Side-chain replacements in a nanobody against an HPr family phosphocarrier protein

The target was an HPr family phosphocarrier protein from a Planctomycetaceae bacterium.

Target sequence: MSVSMGKSQTETRSVELCLEQGLHLRVCSLLVSIVTPFDGSVKISHQDRTADATSMFELLQLVALKGAVLEIEANGNDPTSVIDQIEEVLSGKREY

Starting nanobody, numbered sequentially along the chain: QVQLQESGGGLVQPGGSLRLSCAASGSTDGINLTGWYRQDPGKGRELVALIFDDGDISYAGSVKGRFTISRDNAKNTVYLEMSSLKPEDTAVYYCNAMIEDEYFVTRHFWGQGTQVTVSS

Backbone model:
């Protein structure tokens, strides 16, 4: 039995990509940094492509431009918090 | 290959200030970014502040305006200056360095953590 005594939950959310340069290298690095310590898994999908959000290569391969609707799925402990942070980046609310 | 050592944590009153340091040693070439994370008991680590190799910076909304990340390249050290501290800033703070290789594989190196406690 490998289920944690913590609350393992699944949450999904659709987020519009508002960044002028789309899902480019700098943004993917920021997303990886947000997701890396998350106790669980995060997947981001664009149309028929799905990326493990800990993988720079897979995120770049989503080929998501400004206006793309991305589906975020987080499964783990406190998925709402990690999705909120991801949405903050994608919506352009996190300054850099 | 990269070793990170945090220091500067402690007990401070609400409204107070602390400066955390993250000294990097070992094979530090190729570090793409360095970040500060924090962790409450029973929760995952949350990204607080990030500095890229070209000097660009990102902060979590909860600390923007109160925390400042900076880097001293001569000392291979990244700092987190925390001001206007609140009880909710109480956590173990971790430093992390990320290296991306030519195959887009990222590697993360963590420090051991330093405790920050904000209480009256």
């Amino acid at each position: 039995m490998s289920v944690s005594m913590g609350k393992s939950q699944t949450e999904t959310r659709s987020v519009e990509l508002c960044l002028e340069q789309g899902l480019h290298l700098r943004v993917c690095s920021l997303l990886v940094s947000i997701v890396t310590p998350f106790d669980g898994s995060v997947k981001i999908s664009h149309q028929d492509r799905t990326a493990d959000a800990t993988s720079m290569f897979e995120l770049l391969q989503l080929v998501a431009l400004k206006g793309a609707v991305l589906e975020i799925e987080a499964n783990g402990n406190d998925p709402t918090s990690v999705i909120d942070q991801i949405e903050e980046v994608l919506s352009g609310k996190r300054e850099y | 290959q990269v070793q990170l050592q945090e220091s500067g944590g402690g007990l401070v009153q609400p409204g107070g200030s602390l400066r955390l340091s993250c000294a990097a040693s070992g094979s530090t070439d190729g570090i793409n970014l360095t970040g500060w994370y924090r962790q409450d008991p029973g929760k995952g680590r949350e990204l607080v502040a990030l500095i890229f190799d070209d000097g660009d910076i990102s902060y979590a909304g909860s600390v923007k305006g109160r925390f400042t990340i900076s880097r001293d390249n001569a000392k291979n050290t990244v700092y987190l200056e925390m001001s206007s501290l609140k009880p909710e800033d109480t956590a173990v703070y971790y430093c992390n360095a990320m290296i991306e290789d030519e195959y887009f594989v990222t590697r993360h190196f963590w420090g051991q953590g330093t405790q920050v406690t904000v209480s009256s």

Every structure and every judgment about binding here came from a prediction, not a measurement.

The first variant made the replacement Asp54→Gln in CDR2 of the starting nanobody, the initial reference, where the aspartate formed a salt bridge with target Arg26. The modelled interaction got much weaker. The nanobody could no longer be placed reliably, possibly because a neutral amide could not stand in for a carboxylate beside the arginine.

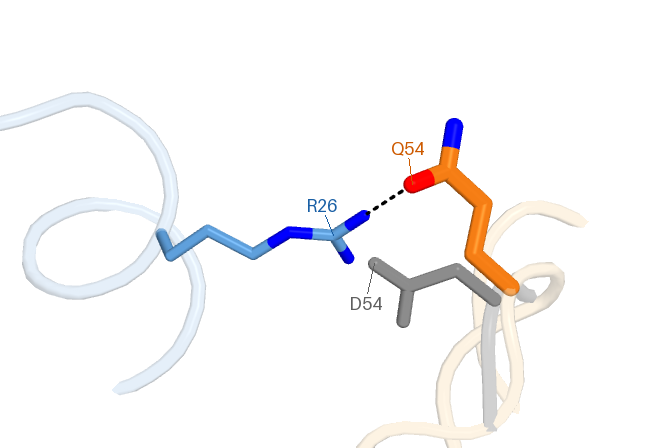
Asp54→Gln beside target Arg26, with the old side chain in gray, the new one in orange and the target in blue. In every panel, a dashed line is a polar contact in that particular model; the text counts only contacts that most of the models share.

Glu100→Asp shortened a CDR3 side chain that lay against target Met56. This variant badly underperformed in silico and gave no dependable binding geometry. Since the charge was unchanged, the missing methylene may have been needed to reach the methionine.

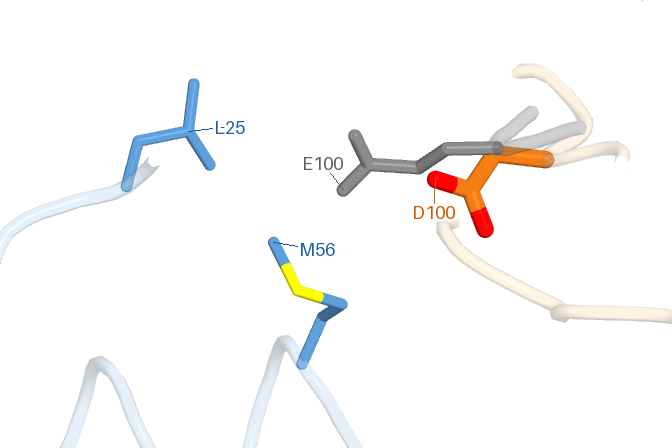
Glu100→Asp with target Leu25 and Met56.

Phe52→His and Tyr59→Asn came together in CDR2, where the phenylalanine rested on target Arg26 and the tyrosine only grazed target Arg94 and Glu95. The pair was predicted to weaken binding. Both new residues kept the same neighbours, so the contacts did not explain the loss.

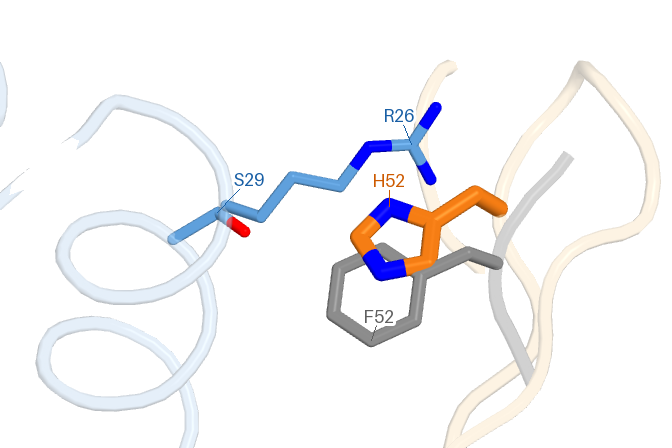
Phe52→His with target Arg26 and Ser29.

Asp56→Ser removed a carboxylate that lay against target Arg26 and paired with its charge, while Ser58→Ala altered a residue touching target Leu30. Predicted binding fell sharply, and no trustworthy complex emerged. The lost salt bridge was a plausible cause, although this variant could not separate the two replacements.

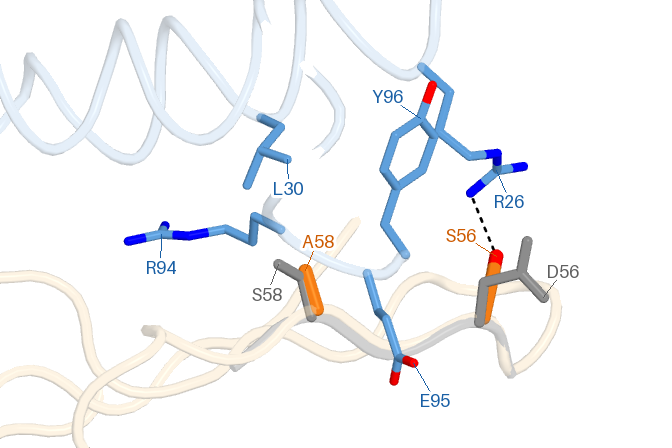
Asp56→Ser and Ser58→Ala with target Arg26, Leu30 and Arg94.

Asp54→Leu put a hydrocarbon of similar shape in place of the other aspartate bridging to target Arg26. It fell far behind the reference in silico, with no well-defined placement. Polar and nonpolar neutral residues had now both fared poorly here, suggesting that the charge was what mattered.

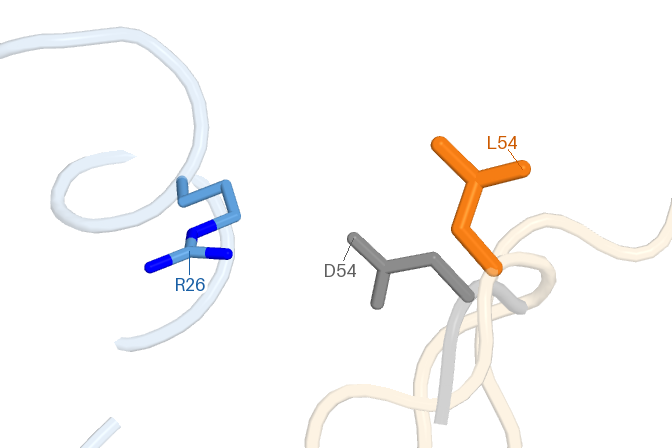
Asp54→Leu beside target Arg26.

Leu33→Ile, at a CDR1 position that brushed target Ser29 and Ser33, was combined with Asp56→Asn, at a salt bridge to target Arg26. The modelled interaction became far weaker, leaving the arrangement of the complex uncertain. Asparagine preserves the size of aspartate without its charge, which made it the likelier cause, though the isoleucine could have contributed.

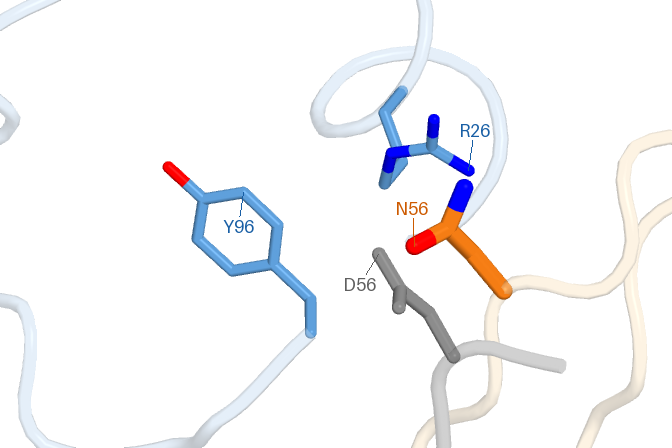
Asp56→Asn with target Arg26 and Tyr96.

Ser58→Asp introduced a charge where the serine had sat against target Leu30. It was predicted to strengthen binding greatly, and this variant became the reference. The aspartate kept the leucine contact and added a salt bridge to target Arg94. The gain probably came from anchoring CDR2 to a second arginine.

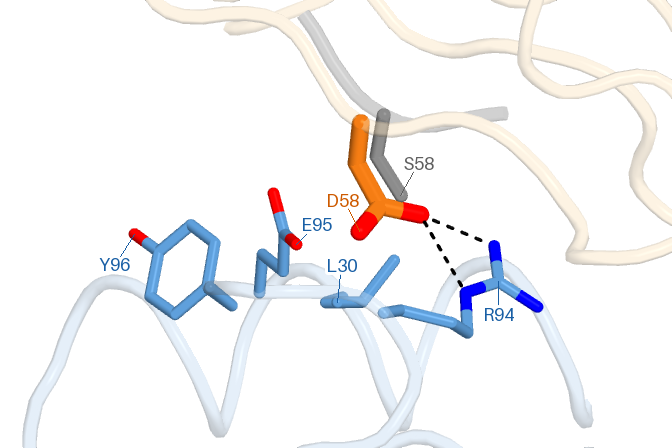
Ser58→Asp with target Leu30, Arg94, Glu95 and Tyr96.

On that background, Asp56→Ser was tried alone, replacing the aspartate that both leaned on and paired with target Arg26. The variant underperformed by a wide margin in silico. Serine made a hydrogen bond to the arginine, but the packing and salt bridge were gone, and binder Phe104 lost contact with target Leu25. A short hydroxyl was apparently a poor substitute for the carboxylate.

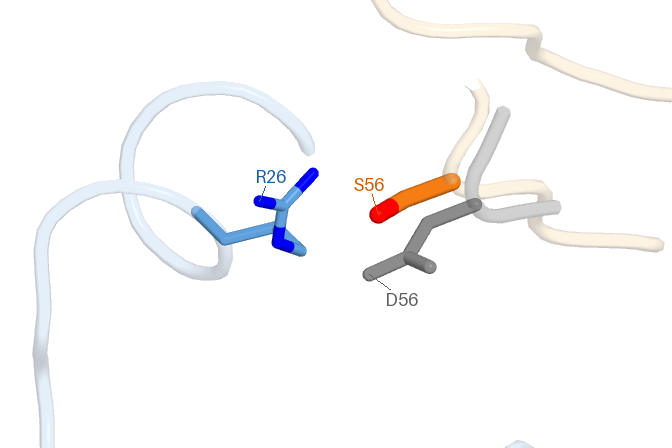
Asp56→Ser beside target Arg26.

The next variant combined Phe52→Leu, Tyr59→Lys, Met98→Lys and Glu100→Gln. In the reference, the phenylalanine lay on target Arg26 and Ser29, the tyrosine made a backbone hydrogen bond to target Arg94, the methionine skimmed target Ser29 and Val32, and the glutamate touched target Met56. Together the replacements were predicted to weaken binding severely. The leucine retained only the arginine contact, the backbone bond survived, and neither new CDR3 residue held steadily to the target. Binder Leu47 gained a backbone hydrogen bond to target Gln85, but binder Tyr37, Leu50 and Asp56 all lost packing, suggesting a general loosening that could not be assigned to one replacement.

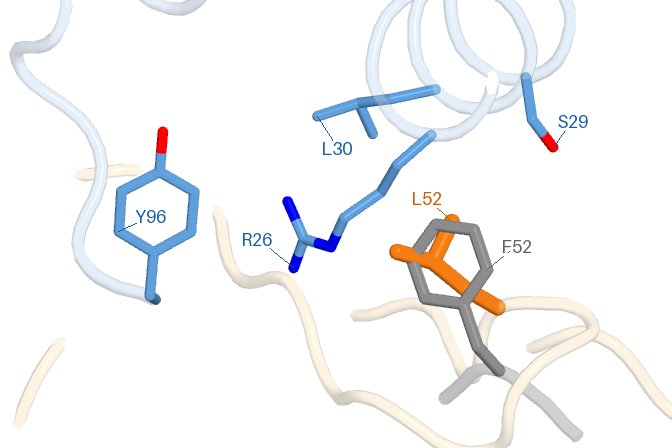
Phe52→Leu with target Arg26, Ser29, Leu30 and Tyr96.

Asp56→Asn then appeared by itself, again at the salt bridge with target Arg26. The modelled interaction got weaker. Asparagine still lay against the arginine but could not pair with its charge, and the bridge from binder Lys64 to target Glu95 also disappeared. The loss was smaller than with serine, suggesting that both shape and charge counted at this position.

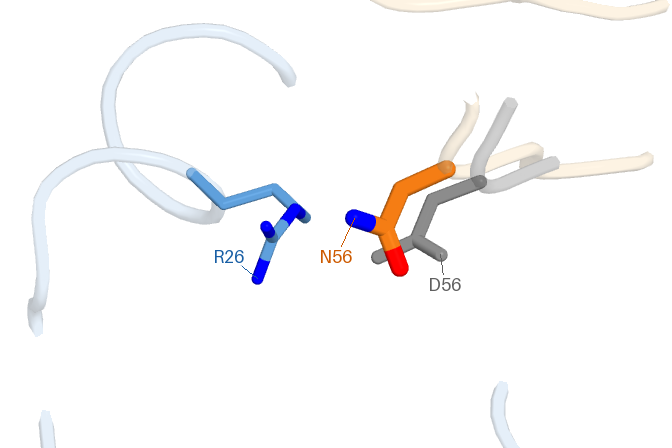
Asp56→Asn beside target Arg26.

Asp53→Ser in CDR2 and Tyr103→Gly in CDR3 changed residues that had no consistent contact with the target. This variant outperformed the reference in silico, and both replacements were carried forward. The serine stayed clear of the target and the glycine just reached target Phe57, while binder Lys64 lost its bridge to target Glu95 and binder Glu100 eased off target Met56. These contacts did not account for the gain; an effect on loop conformation was one possibility.

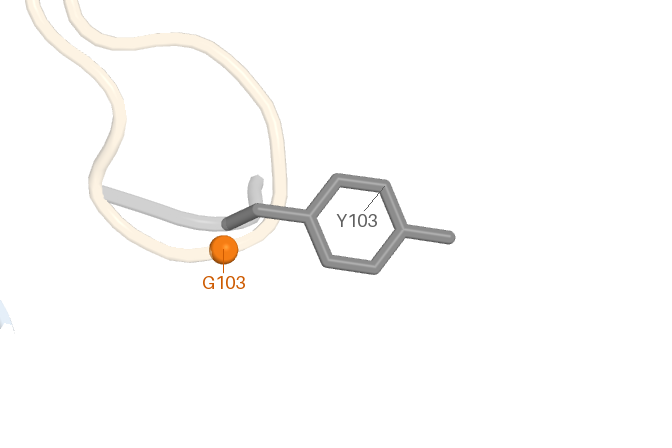
Tyr103→Gly, with no target residue near enough to be shown.

Asp29→Ser, Asn32→Asp and Leu33→Ala in CDR1 arrived with Glu100→Ile in CDR3. The old aspartate had no stable partner, the asparagine grazed target Ser29, the leucine grazed target Ser29 and Ser33, and the glutamate by now only brushed target Leu25 and Met56. The set was predicted to strengthen binding and became the new reference. None of the new CDR1 residues held a steady contact, but the isoleucine settled against target Met56. Binder Thr106 also gained packing on target Val32, while binder Phe52 left target Ser29. A hydrophobic side chain plausibly suited the methionine better than a carboxylate had, although its contribution was not isolated.

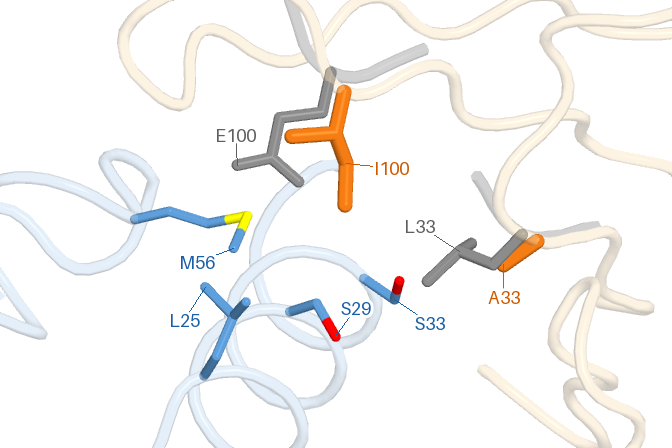
Glu100→Ile and Leu33→Ala with target Leu25, Ser29, Ser33 and Met56.

Phe52→Tyr, Asp54→Thr, Asp58→Glu and Tyr59→Phe all fell in CDR2. The first two positions had engaged target Arg26, through packing and a salt bridge respectively. Binder Asp58 lay on target Leu30 and Tyr96 and bridged to target Arg94, with which binder Tyr59 made a backbone hydrogen bond. The modelled interaction was much weaker, and no reliable structure remained to inspect. Neutralizing position 54 fitted the earlier losses there, but the other replacements may have added to it.

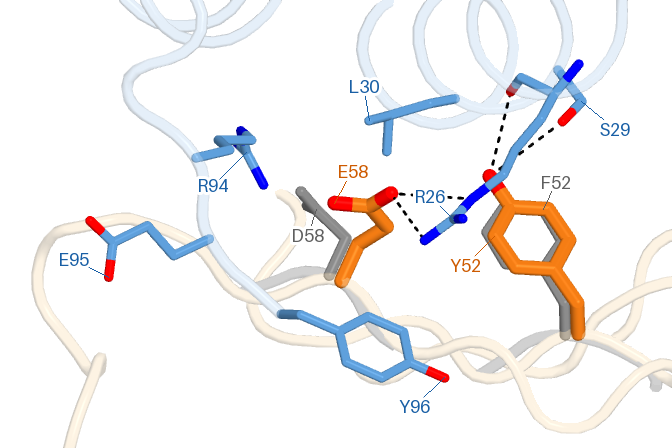
Asp58→Glu and Phe52→Tyr with target Arg26, Leu30, Arg94 and Tyr96.

Thr106→Lys replaced a compact CDR3 residue lying against target Val32 and Met56. It underperformed heavily in silico. The lysine still touched both, but binder Phe104 lost its packing on target Leu25 and Met56, as did binder Tyr37 on target Ser33. A long, charged side chain probably fitted this nonpolar patch poorly and disturbed the surrounding contacts.

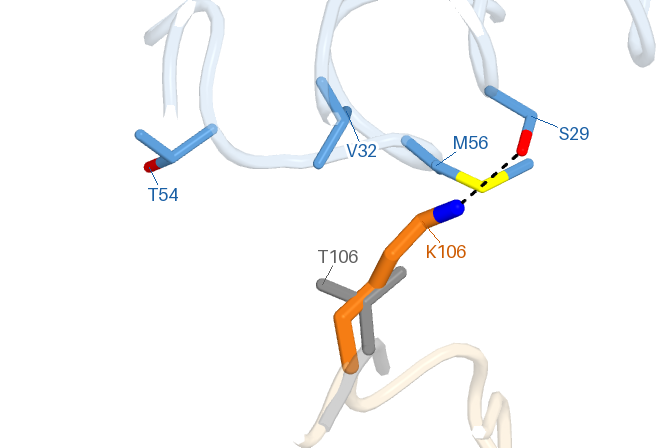
Thr106→Lys with target Ser29, Val32, Thr54 and Met56.

Another variant carried Ile57→Leu, Asp58→Trp, Tyr59→Asp and Thr106→Tyr. The isoleucine had lightly touched target Tyr96, the aspartate had engaged target Leu30, Tyr96 and Arg94, the tyrosine had its backbone bond to that arginine, and the threonine rested on target Val32 and Met56. The combination was predicted to weaken binding. Tryptophan spread over target Leu30, Val89 and Tyr96, hydrogen bonding to the last, and binder Asp59 took over the salt bridge, while positions 57 and 106 kept their partners. However, binder Lys64 came close to the like charge of target Arg94, and binder Ile100 left target Met56. Those costs may have outweighed the added contacts.

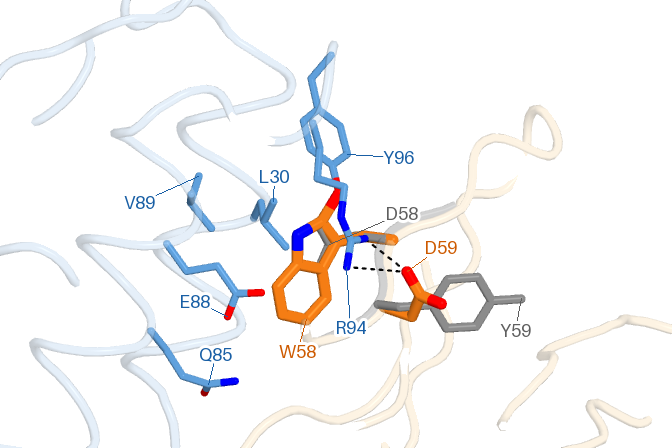
Asp58→Trp and Tyr59→Asp with target Leu30, Val89, Arg94 and Tyr96.

Gly30→Ser and Glu102→Arg, at positions without lasting target contacts, were joined by Asp58→Ser, at the bridge to target Arg94, and His108→Asn, whose ring had touched and hydrogen bonded to target Thr36. Predicted binding dropped steeply, and the nanobody had no convincing placement. Undoing the favorable aspartate at position 58 was probably part of the reason, with the other effects unresolved.

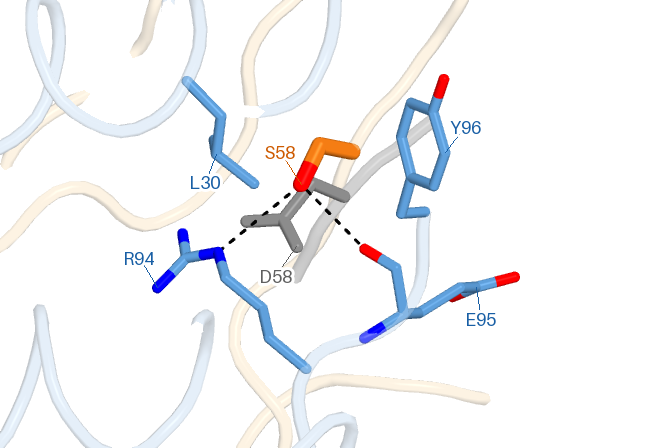
Asp58→Ser with target Leu30, Arg94, Glu95 and Tyr96.

Leu50→Ser and Asp58→Leu in CDR2 were combined with Phe104→Leu and Thr106→Pro in CDR3. Both CDR2 residues had touched target Leu30, with the aspartate also engaging target Tyr96 and Arg94. The phenylalanine had covered target Leu25, Met56, Phe57 and Leu60, and the threonine target Val32 and Met56. This variant fell far short of the reference in silico and yielded no credible complex. A lost salt bridge, reduced hydrophobic bulk and proline's constraint on the backbone could each have contributed.

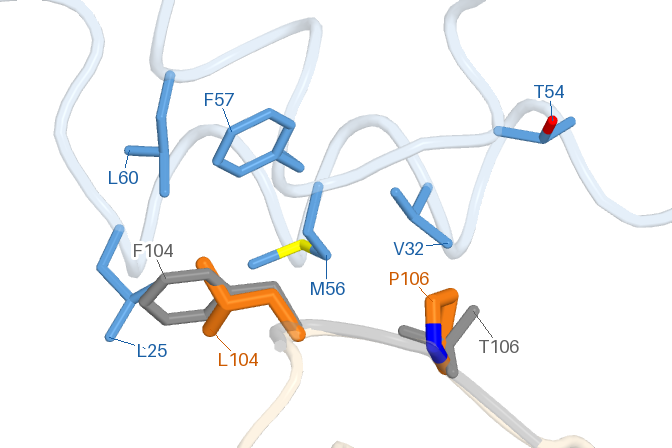
Phe104→Leu and Thr106→Pro with target Leu25, Val32, Met56, Phe57 and Leu60.

The best design overall carried Asp29→Ser, Asn32→Asp, Leu33→Ala, Asp53→Ser, Ser58→Asp, Glu100→Ile and Tyr103→Gly. It far outperformed the starting nanobody in silico, and its interface was modelled with confidence.

Final sequence: QVQLQESGGGLVQPGGSLRLSCAASGSTSGIDATGWYRQDPGKGRELVALIFSDGDIDYAGSVKGRFTISRDNAKNTVYLEMSSLKPEDTAVYYCNAMIIDEGFVTRHFWGQGTQVTVSS

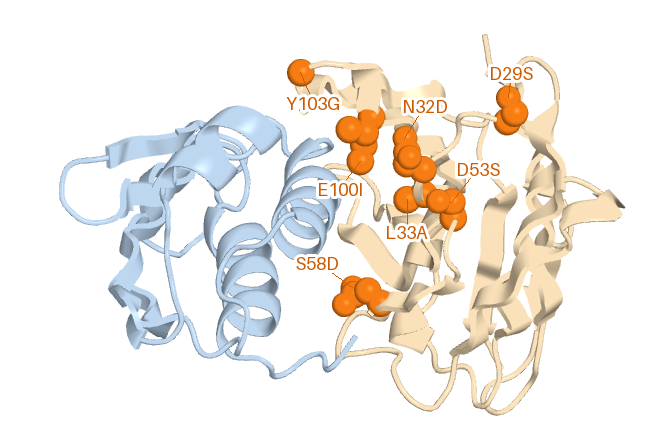
The whole final complex, with the target in pale blue, the nanobody in pale orange and the side chains that differ from the start as orange spheres.

Against this target, the predictions favored aspartates in CDR2 facing the arginines: binder Asp54 and Asp56 for target Arg26, with the ring of binder Phe52 alongside, and binder Asp58 for target Arg94. Placement seemed to matter more than net charge, since binder Asp53 was dispensable. In CDR3 they favored uncharged, largely hydrophobic side chains, with binder Ile100, Phe104 and the compact Thr106 covering target Leu25, Val32, Met56, Phe57 and Leu60.

The remaining contacts were not tested individually. Binder Tyr37, Arg45 and Trp110 gathered around target Pro37, binder Leu47 and Leu50 met target Ile34 and Leu30, and binder His108 hydrogen bonded to target Thr36. The predictions argued against neutralizing any of the bridging aspartates, even with a similarly shaped amide, against a short acid at binder position 100, and against a lysine at binder position 106 on the nonpolar patch.